# Substitutions in a nanobody directed at a HicB family protein

A phenylalanine on a β-strand, with a histidine on the adjoining loop and acidic helix residues nearby, marks this site on the HicB family protein of Schleiferilactobacillus harbinensis. All structures and binding outcomes here are computed, and none is measured.

Target: MSDKFIAYPAIFHPTHDARDLYLVKFPDLLHTFTEGYGLADAYLMASDVLAEMNYNQKDLPEPSNPKTFKLENEDFTAVVSANLSAKKRQLRRHVRKNVTIPADLATWAEDADINLSAALAEALAAKHKKMKS

Starting nanobody: EVKLVESGGGLVQPGGSLRLSCAASGRIGRTSYLGWYRQTPGKQRDLVAGILGKSFYDYGDSVKGRFTISRDNTKNTVYLQMNSLKPEDTAVYYCAAHLLRGGRHVGLEYWGQGTQVTVSS

The predicted pose of the binder on its target:
């Protein structure tokens, strides 16, 4: 299964300060705004905030036609995409748990350089998915 | 920690004006979002006006041309000038802040307690 992607238009506002600051907002999405220093950074930060603020939303509004946006002087629009699945994986909170496993598997996993935390997380995710129906 | 205190609400006749103030105490970055939202009973909070950084403004459609948001950088205060008030502008008005750090959102949104605006003959 492929990851989930979204795309929304954003308004970029160049401030023309000494650090080349851009402000970015997504008119369709509440609290989805950021900043970047230079256009390239602003684009990357826009994609990041789009995912960060919206990865856990069940219902997202339809993207607007950017031609309907009222732009100030040097503002411009661009459509920005984000990978919601990747952001969800990145922000997954981890907790420490003590577990016991069979000694032969522990020895094998050590010899095979298996990341036990990652393997456990994958196994639990698979079980959780099956149990949700 | 950020604390927001609204002031300036009250009763006003249709066509009148009010100026709301929101004083923010605590650490507020230059690029933080500050805004005004309003709520009538049984409805969701609606964006009235917002400012990102010093000069990137956002307005709800129903208030464009009548309301003006501004920010005093020296006092960590945001203002909402409300002109040509209509009965439908009656609501509790909330100040809100959303902090950025290096372009990333940090922590939870901060909200004030709200100030009542009533537009009535």
């Amino acid at each position: 299964m492929s990851d989930k992607f979204i795309a929304y238009p954003a308004i970029f506002h160049p401030t023309h300060d000494a650090r080349d600051l851009y402000l970015v907002k997504f008119p369709d999405l509440l609290h989805t705004f950021t900043e970047g220093y230079g256009l390239a950074d602003a684009y990357l930060m826009a994609s990041d905030v789009l995912a960060e603020m919206n990865y856990n939303q069940k219902d997202l509004p339809e993207p607007s036609n950017p031609k309907t946006f009222k732009l100030e002087n040097e503002d411009f629009t661009a459509v920005v995409s984000a990978n919601l699945s990747a952001k969800k994986r990145q922000l997954r909170r981890h907790v420490r748990k003590n577990v016991t496993i069979p000694a032969d598997l522990a020895t094998w996993a050590e010899d095979a350089d298996i990341n036990l935390s990652a393997a456990l997380a994958e196994a639990l995710a698979a079980k959780h998915k099956k149990m949700k129906s | 920690e950020v604390k927001l205190v609204e002031s300036g609400g009250g009763l006003v006749q249709p066509g009148g004006s009010l100026r709301l103030s929101c004083a923010a105490s605590g650490r507020i970055g230059r690029t933080s979002y500050l805004g005004w939202y309003r709520q009538t009973p049984g409805k969701q909070r609606d964006l009235v006006a917002g400012i990102l950084g010093k000069s990137f403004y956002d307005y709800g459609d129903s208030v464009k041309g009548r309301f003006t948001i501004s920010r005093d950088n020296t006092k960590n205060t945001v203002y909402l000038q409300m002109n040509s008030l209509k009965p439908e502008d009656t609501a509790v008005y909330y100040c809100a802040a959303h902090l950025l750090r290096g372009g990333r959102h940090v922590g939870l949104e901060y909200w004030g307690q709200g100030t009542q605006v009533t537009v009535s003959s």

Numbering is sequential along each chain and follows no antibody scheme. In the starting model, binder Y33, L52, H98, L100 and H105 surround that phenylalanine, target F33. Each step makes a substitution in the parent, the best binder so far, and is compared with it.

## CDR3 and CDR1 along the target's F33 strand

Step 1. Predicted affinity after L100R is essentially unchanged. In CDR3, leucine lies against target F33 and T34, whereas arginine keeps F33 and hydrogen-bonds to the target H31 backbone. Binder S55 gains a hydrogen bond to target H13 while binder H105 loses its own to F33, so the changes may cancel. L100 stays.

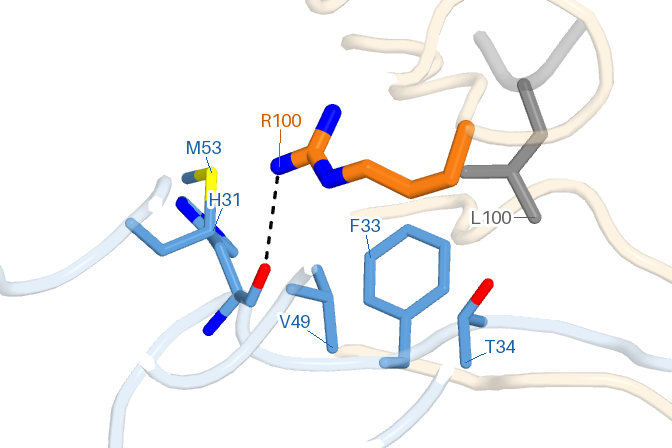
L100R, with the old side chain in gray, the new in orange, and target H31, F33, T34, V49 and M53 in blue. In every panel, a dashed line is a polar contact in that particular model; only those that persist from model to model count as bonds in the text.

Step 2. Modeling suggests that, upon T31Y, the binder retains about the same affinity. This CDR1 position exchanges contact with target E35 for T15, L21 and L23, while binder L52 loses L23. The ring seems to relocate contact without net benefit, and the parent keeps T31.

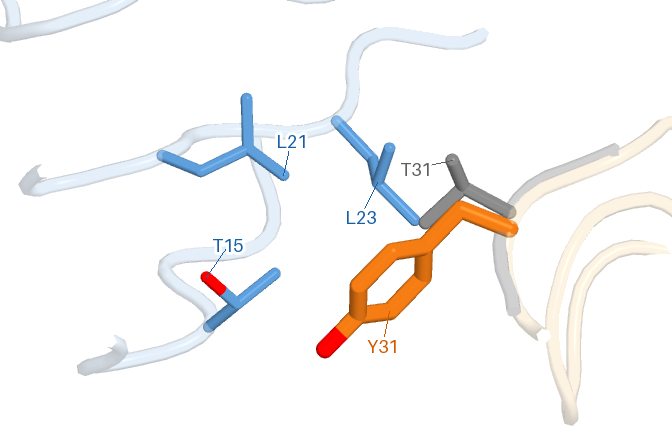
T31Y with target T15, L21 and L23, the parent overlaid on the new pose.

Step 3. The L100I form is predicted to grip the target about as tightly. Both isomers rest on target F33 and T34, suggesting that branching matters little here. A salt bridge appears between binder R30 and target D17 without evident advantage, and the substitution is not kept.

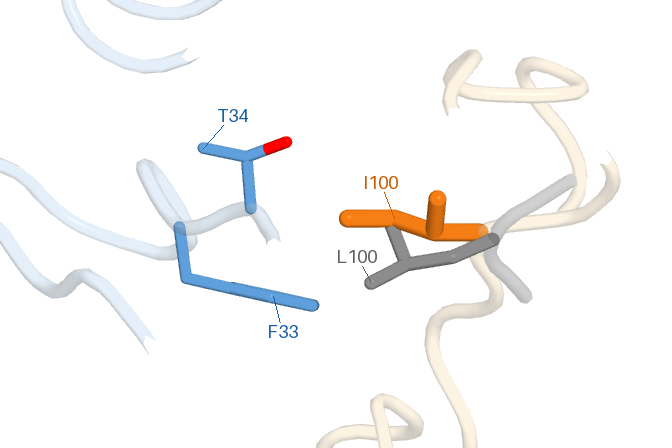
L100I beside target F33 and T34.

Step 4. Computed affinity after H105T is improved. The CDR3 histidine contacts target F33 and M53 and hydrogen-bonds to the F33 backbone, whereas threonine only grazes target E52. However, binder R30 now engages target D17 and L21, and binder T31 reaches F33, so the smaller residue may let CDR1 settle closer. H105T is carried forward.

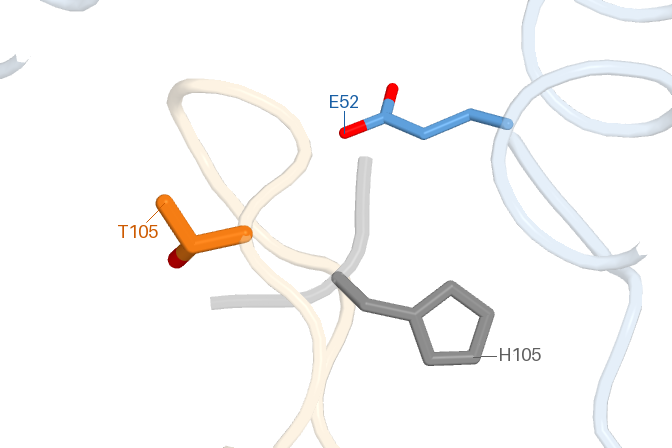
H105T with target E52, the parent overlaid on the new pose.

Step 5. Modeling suggests that the binder gains affinity with G107N. Glycine has no persistent partner, but asparagine reaches from CDR3 to target F33 and hydrogen-bonds to the target H31 backbone. Binder R104 adds hydrogen bonds to target T34 and E35, and binder R30 to target Y37, consistent with firmer anchoring along the strand. G107N joins the parent.

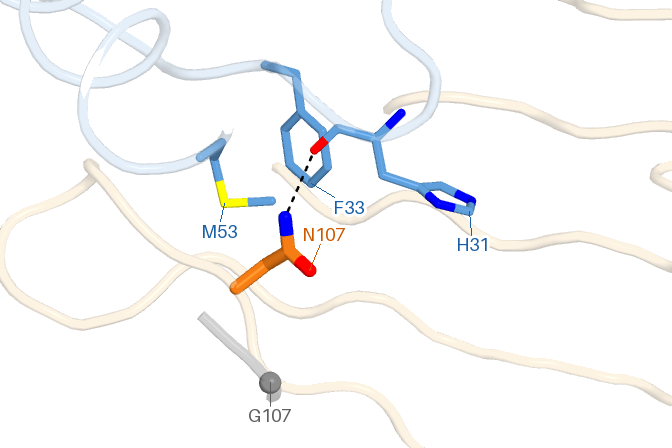
G107N with target H31, F33 and M53, the parent overlaid on the new pose.

Step 6. The R104L form is expected to hold the target far less tightly. In CDR3, R104 hydrogen-bonds to target T34 and E35, lies along E35, Y37 and M45, and forms a salt bridge with D41. With leucine the binder cannot be placed reliably, perhaps for want of arginine's reach and charge. R104 stays.

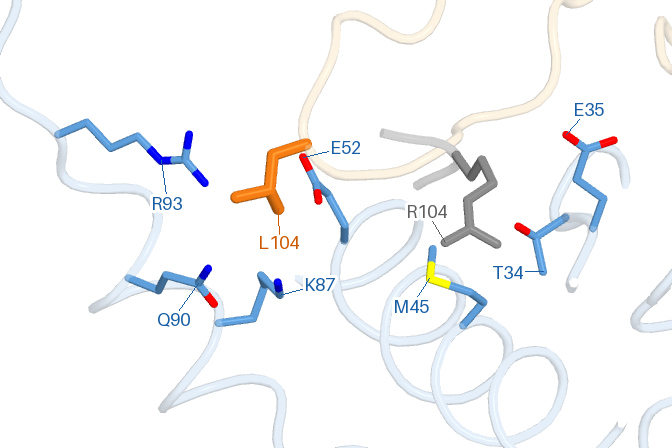
R104L overlaid on the parent's pose, with target residues including T34, E35, M45 and E52.

## CDR1 and CDR2 across the target's strands

Step 7. Predicted affinity after T31I is greatly reduced. In this parent, threonine touches target L23, F33 and E35 and hydrogen-bonds to E35, while isoleucine makes no lasting contact. The lost hydroxyl may be responsible; tyrosine is tolerated in step 2, but that parent lacks this hydrogen bond. T31 is retained.

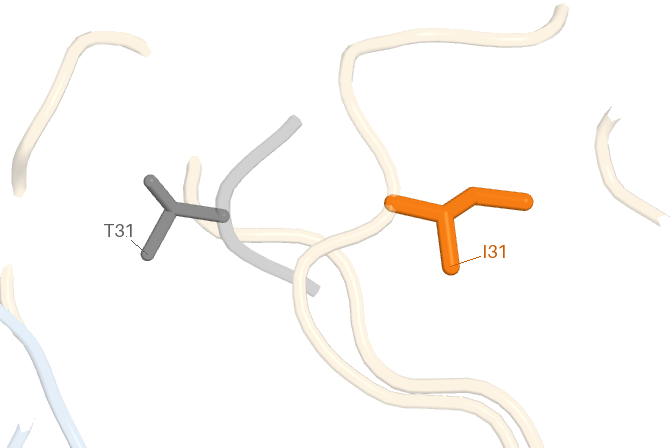
T31I, the parent overlaid on the new pose, with no target residue near enough to draw.

Step 8. Modeling suggests that, upon L52I, the binder loses affinity. Either CDR2 side chain meets target K25 and F33, but despite gains elsewhere, CDR1 gives up contacts with target L21, F33 and H31. Branching nearer the backbone may nudge that neighboring loop. The parent keeps L52.

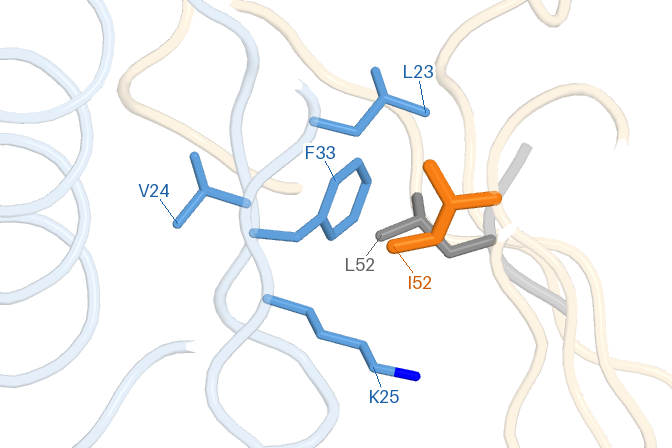
L52I among target L23, V24, K25 and F33.

Step 9. The F56M form is predicted to bind much less tightly. Methionine touches the same target residues as the CDR2 phenylalanine, namely I11, H13, L23 and K25. Yet the binder moves, and its R30 leaves target L21 and Y37. A flexible chain probably braces this patch less well than a flat ring. F56 stays.

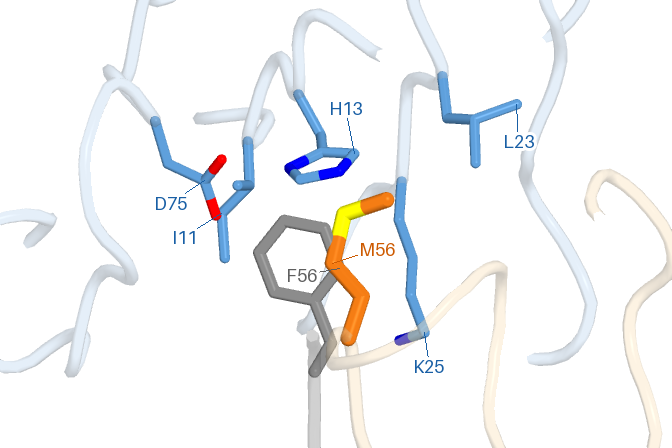
F56M against target I11, H13, L23, K25 and D75.

## CDR3 and CDR2 on the flanks of target F33

Step 10. Computed affinity after H98D is sharply reduced. The CDR3 histidine sits against target H31 and F33, and the aspartate variant yields no dependable model of the complex. Burying a carboxylate beside these rings is likely to be costly, and H98 is kept.

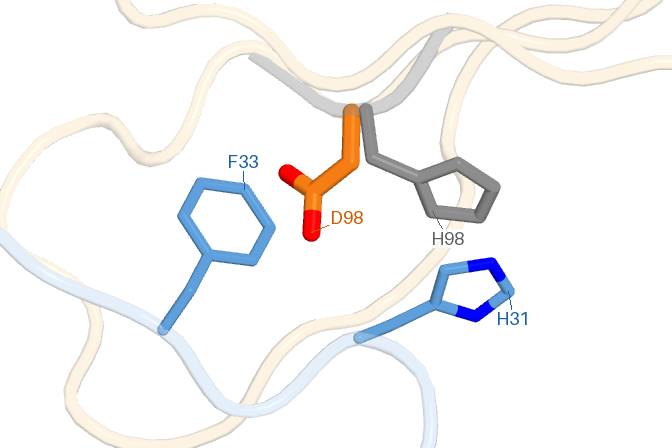
H98D overlaid on the parent's pose, with target H31 and F33.

Step 11. Modeling suggests a large loss of affinity upon R104T. As with leucine, the binder's placement becomes uncertain. Threonine is polar but short and uncharged, so it presumably can neither span target E35, Y37 and M45 nor replace the salt bridge to D41. R104 remains.

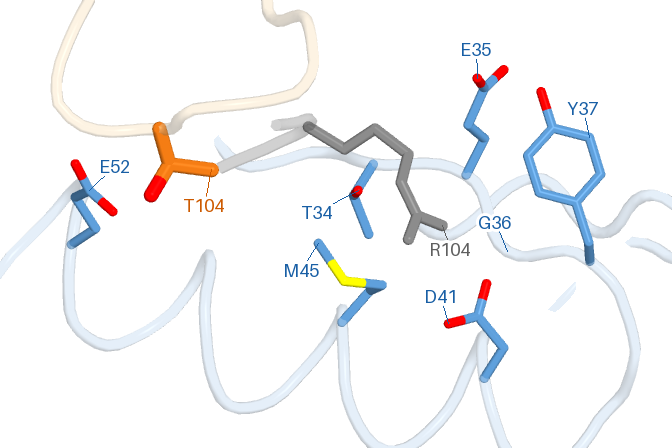
R104T overlaid on the parent's pose, with target residues including E35, Y37, D41 and M45.

Step 12. The T105L form is expected to grip far more weakly. Threonine here lies by target D48 and E52, whereas leucine turns toward H31, F33 and M53. The binder shifts and sheds CDR1 contacts, although its R104 gains salt bridges to target D48 and E52. Like the original histidine, leucine may crowd the F33 region. T105 stays.

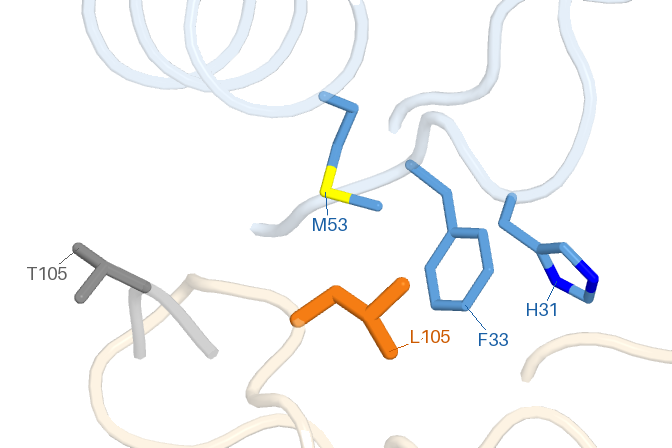
T105L with target H31, F33 and M53, the parent overlaid on the new pose.

Step 13. Predicted affinity after D58G falls steeply. The CDR2 aspartate forms a salt bridge with target K25, and with glycine no credible binding arrangement emerges. The missing charge pair is a plausible cause, as is a looser backbone. D58 is retained.

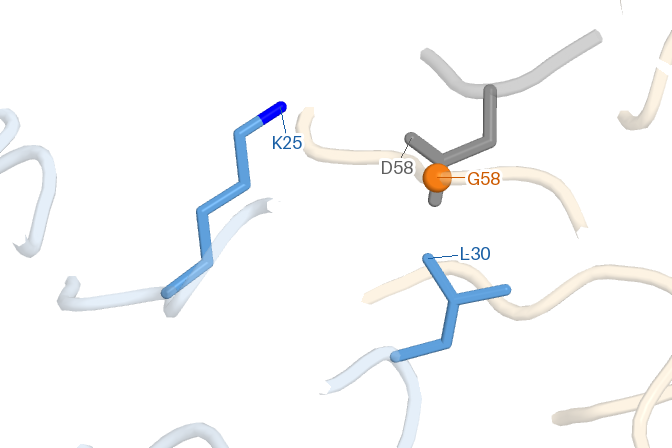
D58G near target K25 and L30.

Step 14. Modeling suggests that V106K costs the binder much of its affinity. The CDR3 valine touches target E52. Lysine could in principle pair with that acid, but it finds no stable partner, and the binder repositions, losing CDR1 contacts. Compact valine may help shape the loop, and it stays.

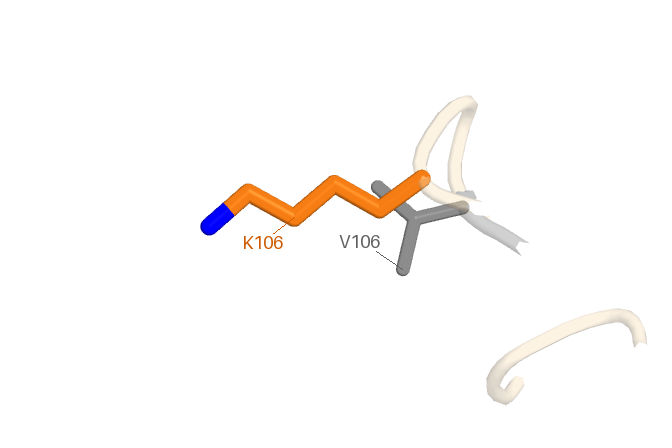
V106K, the parent overlaid on the new pose, with no target residue near enough to draw.

Step 15. The F56L form is predicted to hold the target far less tightly. Leucine keeps target I11, H13 and K25 but misses L23, and the displaced binder loses hydrogen bonds to target H13 and Y37. Together with F56M, this suggests that hydrophobicity alone cannot replace the ring. The parent keeps F56.

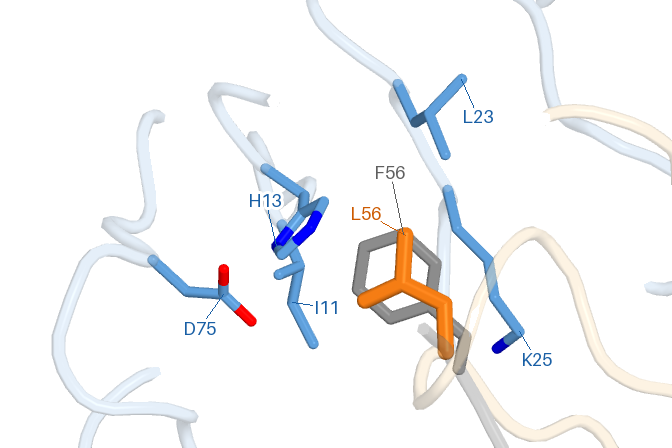
F56L against target I11, H13, L23, K25 and D75.

## Around target H31

Step 16. Computed affinity after N107P is reduced. Proline touches target M53 in place of F33 and cannot donate asparagine's hydrogen bond to the H31 backbone. Binder R104 also loses its hydrogen bonds to target T34 and E35, supporting the idea that asparagine steadies CDR3. N107 stays.

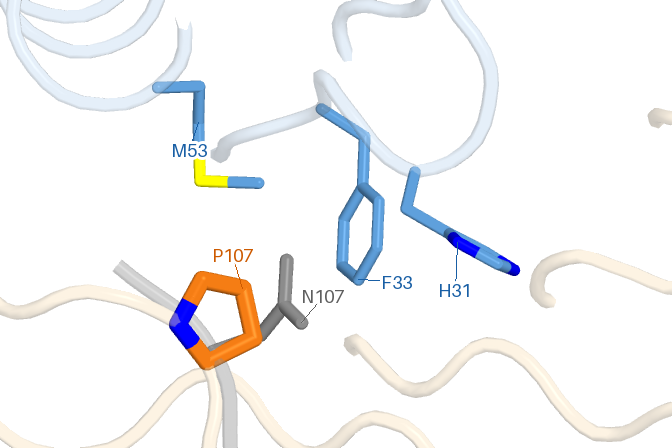
N107P beside target H31, F33 and M53.

Step 17. Modeling suggests that, upon Y33W, the binder gains affinity. Both CDR1 rings contact target H31 and F33, but the broader indole may cover them more fully. Binder N107 adds a hydrogen bond to the target F33 backbone and contact with M53, and binder D58 reaches target L30, although binder Y37 no longer presses against H31. Y33W is carried forward.

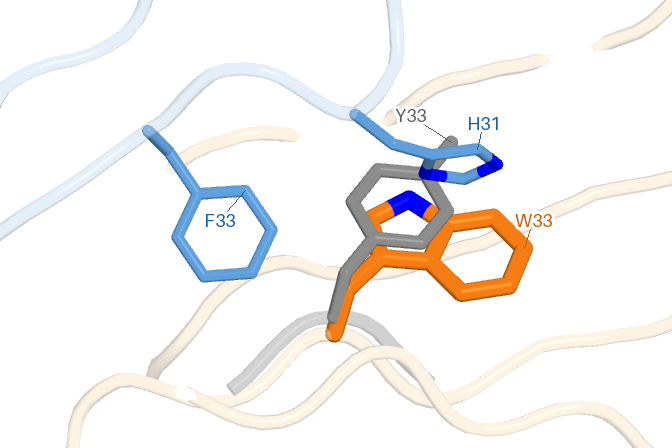
Y33W with target H31 and F33, the parent overlaid on the new pose.

Step 18. The H98D form of this new parent is predicted to grip much less tightly. Histidine here hydrogen-bonds to target H31 as well as touching H31 and F33, and aspartate again leaves the binder's position unresolved. Binder W33 evidently does not compensate, and H98 stays.

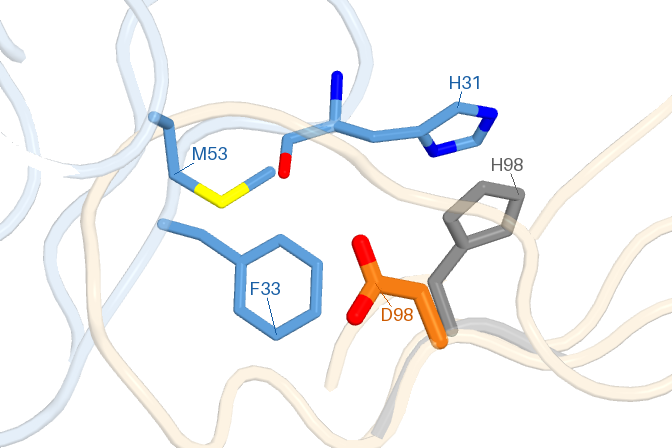
H98D overlaid on the parent's pose, with target H31, F33 and M53.

## The whole interface

The best design carries H105T, G107N and Y33W. It is predicted to bind far better than the starting nanobody, with moderate confidence in the modeled interface.

Final nanobody: EVKLVESGGGLVQPGGSLRLSCAASGRIGRTSWLGWYRQTPGKQRDLVAGILGKSFYDYGDSVKGRFTISRDNTKNTVYLQMNSLKPEDTAVYYCAAHLLRGGRTVNLEYWGQGTQVTVSS

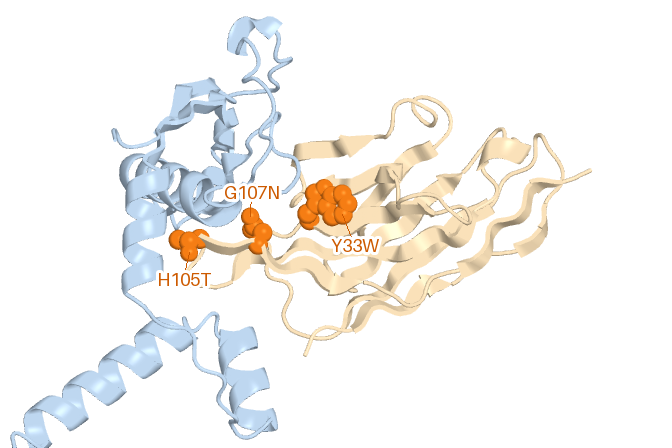
The final complex, with the target in pale blue, the binder in pale orange, and the side chains from Y33W, H105T and G107N as orange spheres.

The predictions favor a binder that encloses target H31 and F33 with a broad aromatic ring at 33, histidine at 98 and a hydrogen-bonding asparagine at 107, supported at F33 by leucine at 52. On one flank, they favor phenylalanine at 56 over target I11, H13, L23 and K25, with an acid at 58 opposite K25. On the other, they favor a long, positive arginine at 104 reaching target D41, threonine at 31 beside target E35, and compact residues at 105 and 106 near target E52.

Binder position 100 appears more permissive, accepting isoleucine or arginine in the starting design. The models disfavor aspartate at 98, aliphatic replacements at 56, shorter neutral residues at 104, bulk at 105, lysine at 106, proline at 107, glycine at 58, and isoleucine at 31 or 52. Several of these also cost CDR1 contacts away from the substitution, so the favored side chain suits its local patch while leaving the other loops seated.